Designing a nanobody against a TPR-region protein

The target is a TPR_REGION domain-containing protein from Ecdysozoa, possibly just one domain of it: MEERHGRRTKSVDALKKCEHNADVLLAVAKLFWTERKIRKAREWFQRTVKIDPDFGDAWAFFYKFELLHGSQEEQDLVKKKCLQAEPRHGELWQQVSKDVENWRKRTDEILIELAEKLEIPR

The starting nanobody, numbered sequentially along its chain, is: EVQLVESGGGVVQPGGSLRLSCAASGSSFSTSAMAWYRQAPGKQRELVALIFSSGSTDSADSVKGRFTISRVNAKDTVYLQMNSLRPEDTALYYCYMLIARRGVTYTYWGQGTLVTVSS

Structure prediction before any mutation:
């Protein structure tokens, strides 16, 4: 009984803390990307992964963004930080990480594969 | 269903001020990100200012220091205070709402309110 109450309380706390909702932050980064505001898009990708480093989808979009618009140093930095974060969540991230053909992929393998599959925001 | 209704547009001289309002109905304003976009004749629609549910804001460089976005969650309303208006600010201004729930993103647009800056 108390275990269920504790999990519900944690979920409510997470929603309250999500005044910086990571899904919203990622969507904002993508909006700046579609506006071709590269510097602003980078800033919002950085904020997104800083607030929720466990959000694999945000890392993957950020990496794809830097592959297309960033220097080699910027690309390497995002990859390095993603590896340090070892994200586990995200619908797209989990589709790649849990694919039967991709048994126990490393974080960098997941990042690279997902970034390749992602479409640039329109 | 969310509906966004803008108001406050009009004709103003250069250097003048206007305050745009956008009233939201139908859902989750307090957890949303709100924005103002504008589209000038013959130009693409562009983001003017963005405000998060936390109150954090971001503005386009072209309007920074002149335009201020704000929100009052108790009224489900977002505002754009436009000062030191210039002819190039003439545009149709749209309210925009972004909601994210359970990994799904929803976006909504208002009908727009016209701002004309001319002498």
């Amino acid at each position: 009984m108390e275990e269920r109450h504790g999990r519900r309380t944690k979920s409510v706390d997470a929603l309250k803390k999500c005044e910086h909702n990571a899904d919203v932050l990622l969507a904002v980064a993508k909006l700046f990307w579609t506006e071709r505001k590269i510097r602003k898009a980078r800033e919002w990708f950085q904020r997104t992964v800083k607030i929720d480093p466990d959000f694999g989808d945000a890392w993957a979009f950020f990496y794809k963004f830097e592959l297309l618009h960033g220097s080699q140093e910027e690309q390497d930095l995002v990859k390095k930080k993603c590896l340090q974060a070892e994200p586990r969540h995200g619908e797209l991230w989990q589709q790649v990480s849990k694919d039967v053909e991709n048994w126990r992929k490393r974080t960098d393998e997941i990042l690279i594969e997902l970034a390749e599959k992602l479409e640039i925001p329109r | 269903e969310v509906q966004l209704v803008e108001s406050g547009g009009g004709v103003v001289q250069p250097g003048g001020s206007l305050r745009l309002s956008c009233a939201a109905s139908g859902s989750s304003f307090s957890t949303s990100a709100m924005a103002w976009y504008r589209q000038a004749p013959g130009k693409q629609r562009e983001l003017v200012a963005l405000i998060f549910s936390s109150g954090s804001t971001d503005s386009a460089d072209s309007v920074k220091g002149r335009f201020t976005i704000s929100r009052v969650n108790a009224k489900d309303t977002v505002y754009l205070q436009m000062n030191s208006l210039r002819p190039e600010d003439t545009a149709l201004y749209y309210c925009y709402m972004l909601i994210a729930r359970r990994g799904v993103t929803y976006t909504y647009w208002g009908q727009g309110t016209l701002v004309t800056v001319s002498s």

Every structure, gain, loss and neutral result here comes from computation rather than measurement.

What happens when the binder takes A100Q and T105Y in CDR3? The variant is inferior by the score. Ala100 originally rests against target Asp23 and Val24, while Thr105 grazes target Ala27. Larger side chains may crowd this helix, but the new complex is too uncertain to show it. The starting design stays.

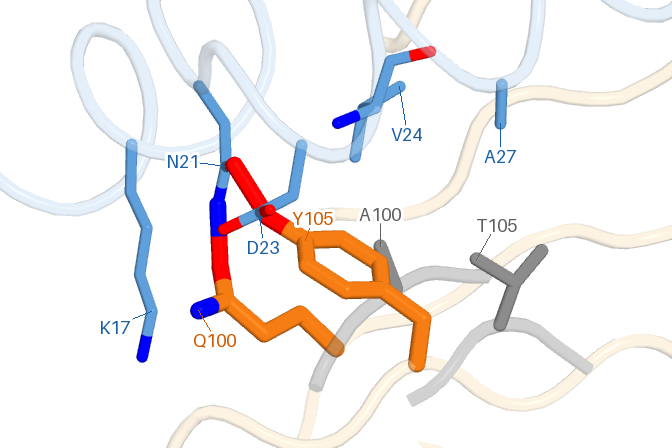
A100Q and T105Y near target Asp23, Val24 and Ala27, with old side chains gray, new ones orange and target residues blue. Throughout, dashed lines are the polar contacts of just the one model drawn; some don't hold up in repeat predictions, and the text doesn't count them.

How do L50V and D58R fare in CDR2? The pair is predicted to be damaging and is dropped. Binder Leu50 packs against target Val28, and binder Asp58 lies against target Phe32 and Lys40, forming a salt bridge with the lysine. The variant has no dependable pose, but valine's shorter reach and a positive arginine facing Lys40 are both plausible costs.

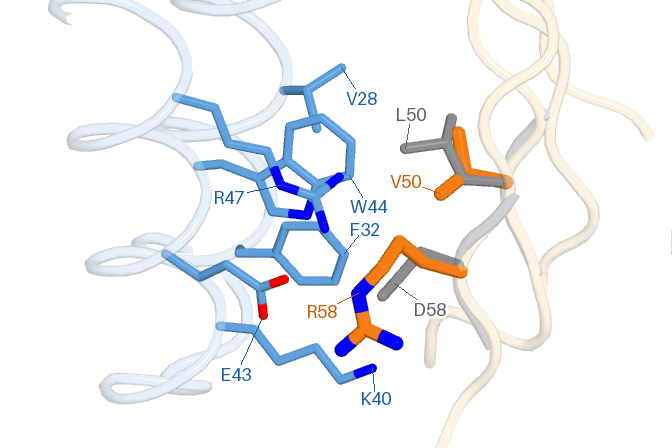
L50V and D58R laid onto the earlier pose, with target Val28, Phe32, Lys40 and Trp44.

What about S54K with D58W? This is a poorer predicted binder than the start. Binder Ser54 has no regular contact to lose, whereas replacing Asp58 again removes the charge that pairs with target Lys40. That is a reasonable suspect, though the new binding geometry is unclear and Lys54 could also contribute.

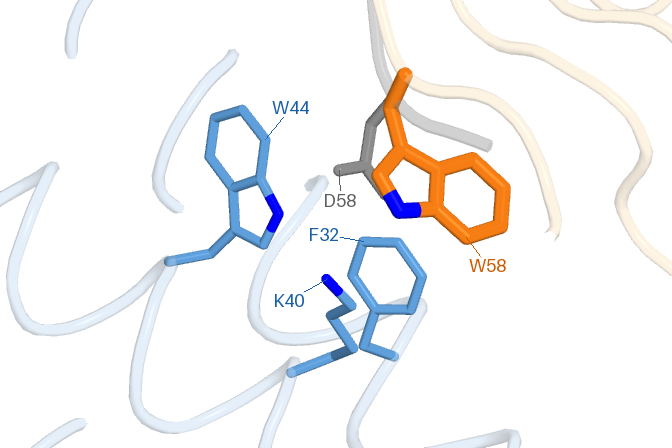
D58W with target Phe32, Lys40 and Trp44.

Back in CDR3, what do L98Y and G103K do? The calculation disfavors them. In the starting design, Leu98 nestles against target Val24 and Ala27, and Gly103 just brushes target Asp23. Lysine might seem a natural partner for that aspartate, but no reliable complex emerges. Tyrosine may fit the small nonpolar patch less well than leucine.

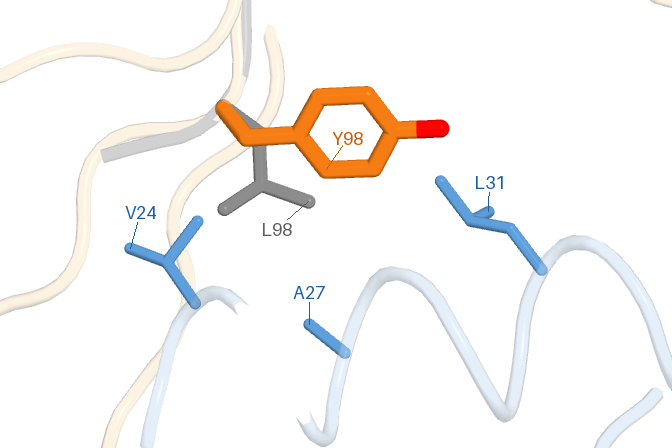
L98Y laid onto the earlier pose, with target Val24, Ala27 and Leu31.

Next, what comes of Y96W and L98W? A predicted loss. Binder Tyr96 only skims target Leu31, so this step puts bulky tryptophans both there and at Leu98's spot on the same helix. Their contacts cannot be established, and crowding is only an inference.

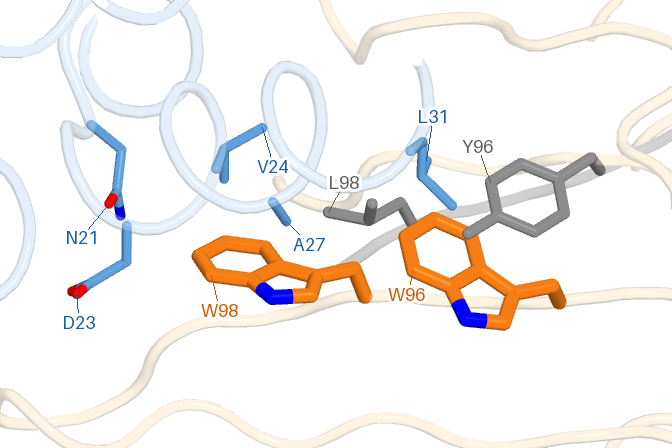
Y96W and L98W with target Asp23, Val24, Ala27 and Leu31.

And if L98W is paired with Y96F? This too is inferior to the start by the score, with no convincing placement on the target. Phenylalanine keeps the ring of binder Tyr96 and removes only its hydroxyl. Seeing a loss even with this mild partner points toward the shared L98W, without isolating it.

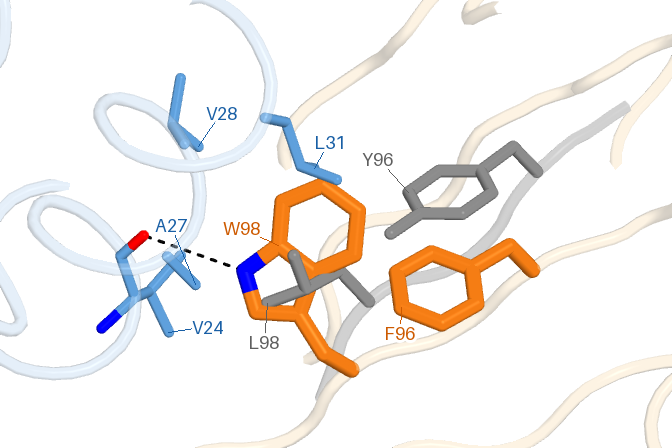
Y96F and L98W with target Val24, Ala27, Val28 and Leu31.

What is the effect of F52K and S54Y in CDR2? They are disfavored, so the starting design remains. Binder Phe52 sits in a hydrophobic cluster of target Val24, Leu25, Val28 and Trp44, while Ser54 has no steady partner. The variant's pose is unresolved, but putting a charged lysine in place of that ring would probably be costly.

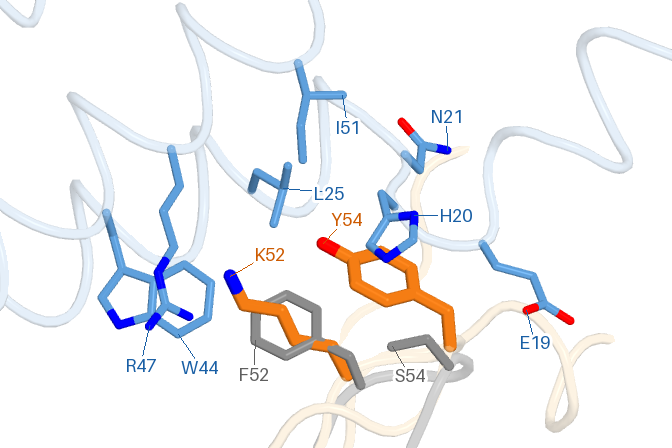
F52K and S54Y laid onto the earlier pose, with target Asn21, Leu25, Trp44 and Arg47.

How does the design respond to S28I in CDR1 and Y106N in CDR3? The pair is predicted to be advantageous and becomes the best design so far. Neither position holds a steady contact with the target before or after. Elsewhere, binder Tyr37 gains a hydrogen bond to target Glu35, and binder Arg102 a salt bridge to target Glu91, while binder Leu98 loses its packing against target Val24. The loops may settle differently, but neither substitution can be credited alone.

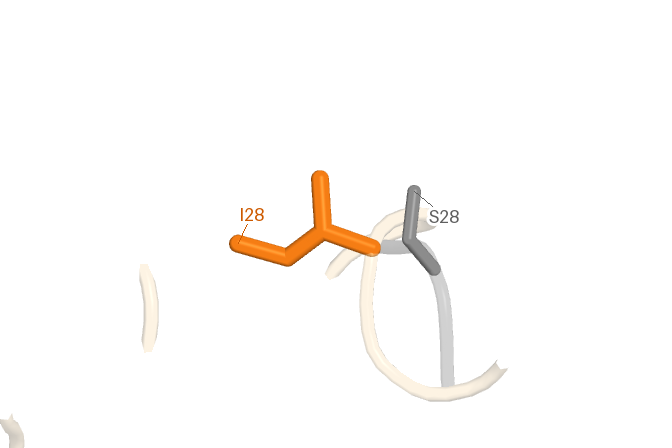
S28I, with no target residue near enough to be drawn.

Building on that, what do T31W in CDR1 and L50N in CDR2 bring? A large predicted loss, and both are discarded. Binder Thr31 makes only glancing contact with target Val24, but binder Leu50 now packs against target Val28 and Phe32. Polar asparagine seems ill suited to those greasy neighbors. With no trustworthy new pose, the tryptophan's share remains unknown.

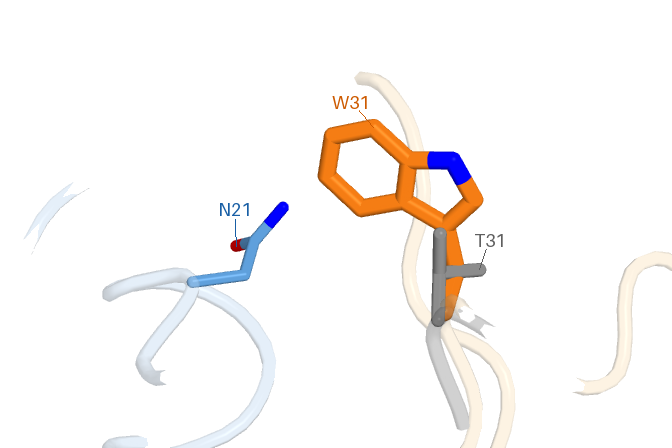
T31W laid onto the earlier pose, with target Asn21.

What if the substitutions are L50Y and L98I? The result is a much poorer predicted binder than the best design so far. It replaces the leucine against target Val28 and Phe32, along with the one against target Ala27, and leaves the docking uncertain. Tyrosine is larger and isoleucine branches closer to the backbone, so shape may matter as well as hydrophobicity.

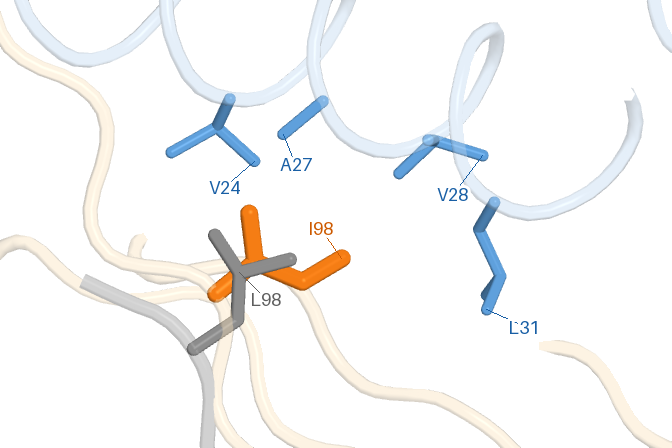
L98I with target Val24, Ala27, Val28 and Leu31.

Where do R101Y and T105D in CDR3 leave the design? They are predicted to be tolerated, with about the same result, and are not carried forward. Binder Tyr101 brushes target Asp23 just as the arginine does. Binder Asp105 trades threonine's light touch on target Ala27 for a salt bridge with target Lys30. An attractive charge pair does not guarantee a net gain.

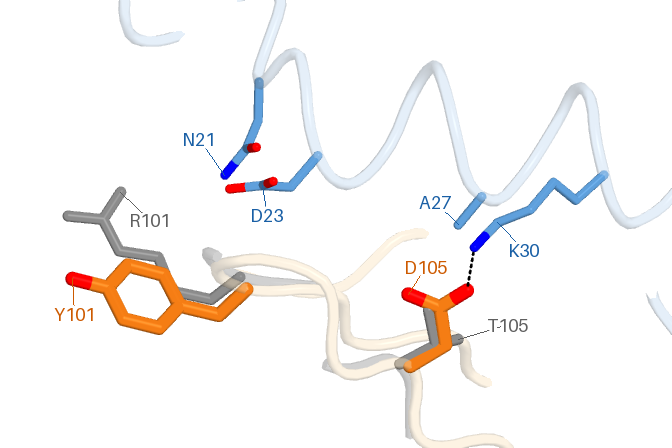
R101Y and T105D with target Asp23, Ala27 and Lys30.

What happens with L98W and R102K? The calculation strongly disfavors them. Beforehand, binder Leu98 packs against target Ala27, and binder Arg102 makes a backbone hydrogen bond to target Asp23 and a salt bridge to target Glu91. Lysine retains the charge, so the recurring tryptophan is the likelier cause, though the variant cannot be placed reliably enough to check.

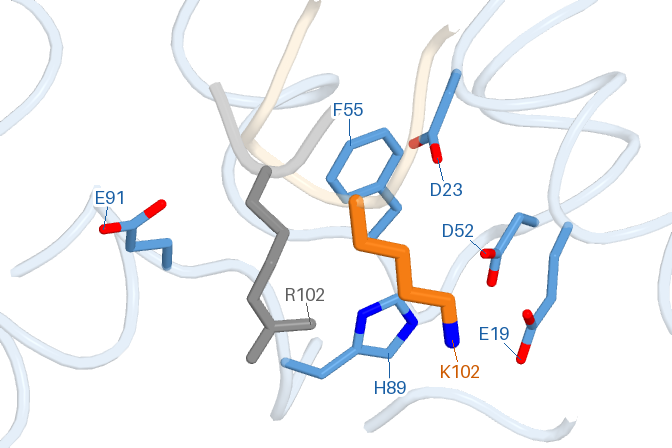
R102K with target Glu19, Asp23, His89 and Glu91.

How about S53G in CDR2 with I99T in CDR3? This variant is far superior by the score and takes over as the best design so far. Glycine gives up binder Ser53's hydrogen bond to the backbone of target Glu19, and position 99 has no lasting contact either way. Meanwhile, binder Asp58 gains a hydrogen bond to target Trp44. Glycine's flexibility might let CDR2 seat better, but the contacts do not fully explain so large a gain or separate the two substitutions.

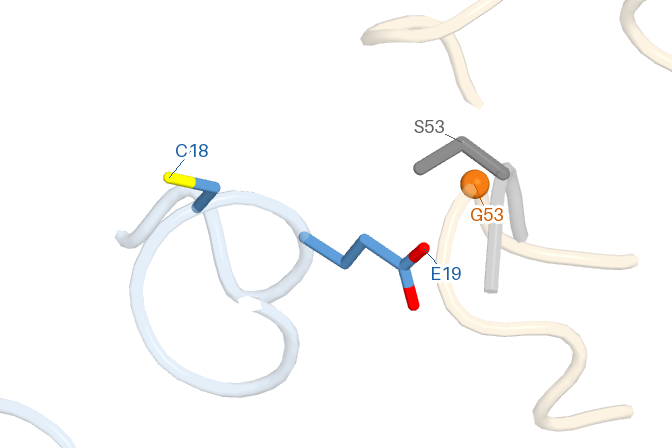
S53G with target Cys18 and Glu19.

What do S54M and S56L do in the same CDR2 loop? They bring a predicted gain and are both kept. Neither serine has a steady target contact, whereas Met54 reaches target Asn21 and Leu56 packs against target Trp44. Binder Thr31 and Arg101 also come to rest on target His20. Longer nonpolar side chains plausibly extend the covered surface, with leucine well suited to tryptophan's broad ring.

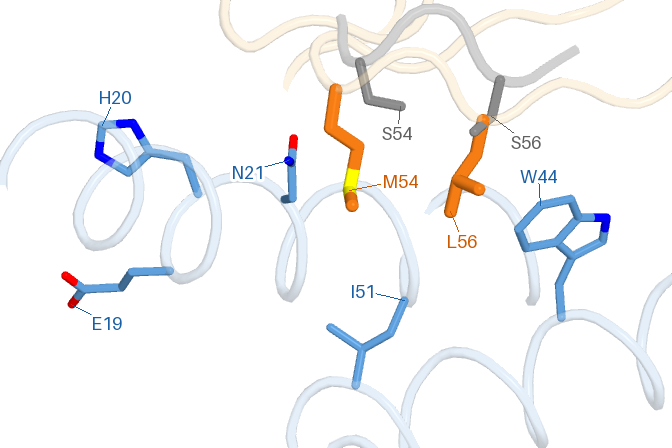
S54M and S56L with target His20, Asn21, Trp44 and Ile51.

What follows from the reversal M54S, together with R102G? The calculation is essentially indifferent, so the best design so far stands. Binder Ser54 loses methionine's packing against target Asn21. Binder Gly102 gives up arginine's packing against target Glu91 but keeps the hydrogen bond to target Asp23, which needs only the backbone. Both side chains appear dispensable here, hinting that Leu56 matters more than Met54, although R102G prevents a clean comparison.

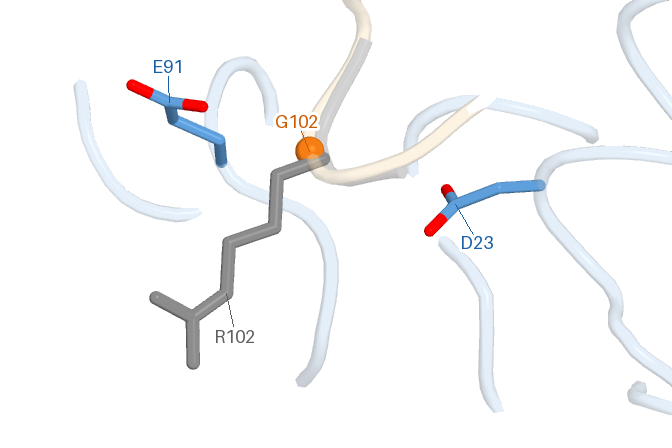
R102G with target Asp23 and Glu91.

The best design overall carries S28I, S53G, S54M, S56L, I99T and Y106N. It is a far better predicted binder than the start, with a confidently modelled interface: EVQLVESGGGVVQPGGSLRLSCAASGSIFSTSAMAWYRQAPGKQRELVALIFGMGLTDSADSVKGRFTISRVNAKDTVYLQMNSLRPEDTALYYCYMLTARRGVTNTYWGQGTLVTVSS

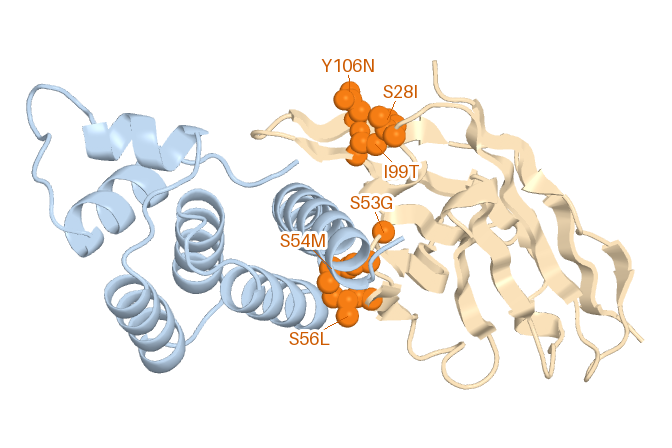
The final complex, with the target pale blue, the binder pale orange and side chains that differ from the start as orange spheres.

For this target, the predictions favor a hydrophobic center laid against its helices. Binder Phe52 supplies an aromatic ring for target Val24, Leu25, Val28 and Trp44. Leucines at binder positions 47, 50, 56 and 98 cover target Phe32, Val28, Trp44 and Ala27, respectively. Binder Tyr96 meets target Leu31, and the small Ala100 fits against target Asp23 and Val24.

Around that center, the predictions favor keeping an acid at binder position 58, where aspartate pairs with target Lys40 and hydrogen bonds to target Trp44. Binder Asp61 forms a salt bridge with target Arg39, Tyr37 hydrogen bonds to target Glu35, and the backbones of binder residues 59 and 102 bond to target Lys40 and Asp23. Side chains at binder positions 54, 101, 102 and 105 appear to have some latitude, and positions without direct contacts deserve attention, since Gly53 with Thr99 gives the largest predicted gain.

The calculations argue against polar or charged replacements for binder Leu50 and Phe52, against losing Asp58's charge, and against bulky rings at position 98. Because substitutions come in pairs, these warnings are inferences, but every variant that replaces Leu50, Phe52, Asp58 or Leu98 is a poorer predicted binder.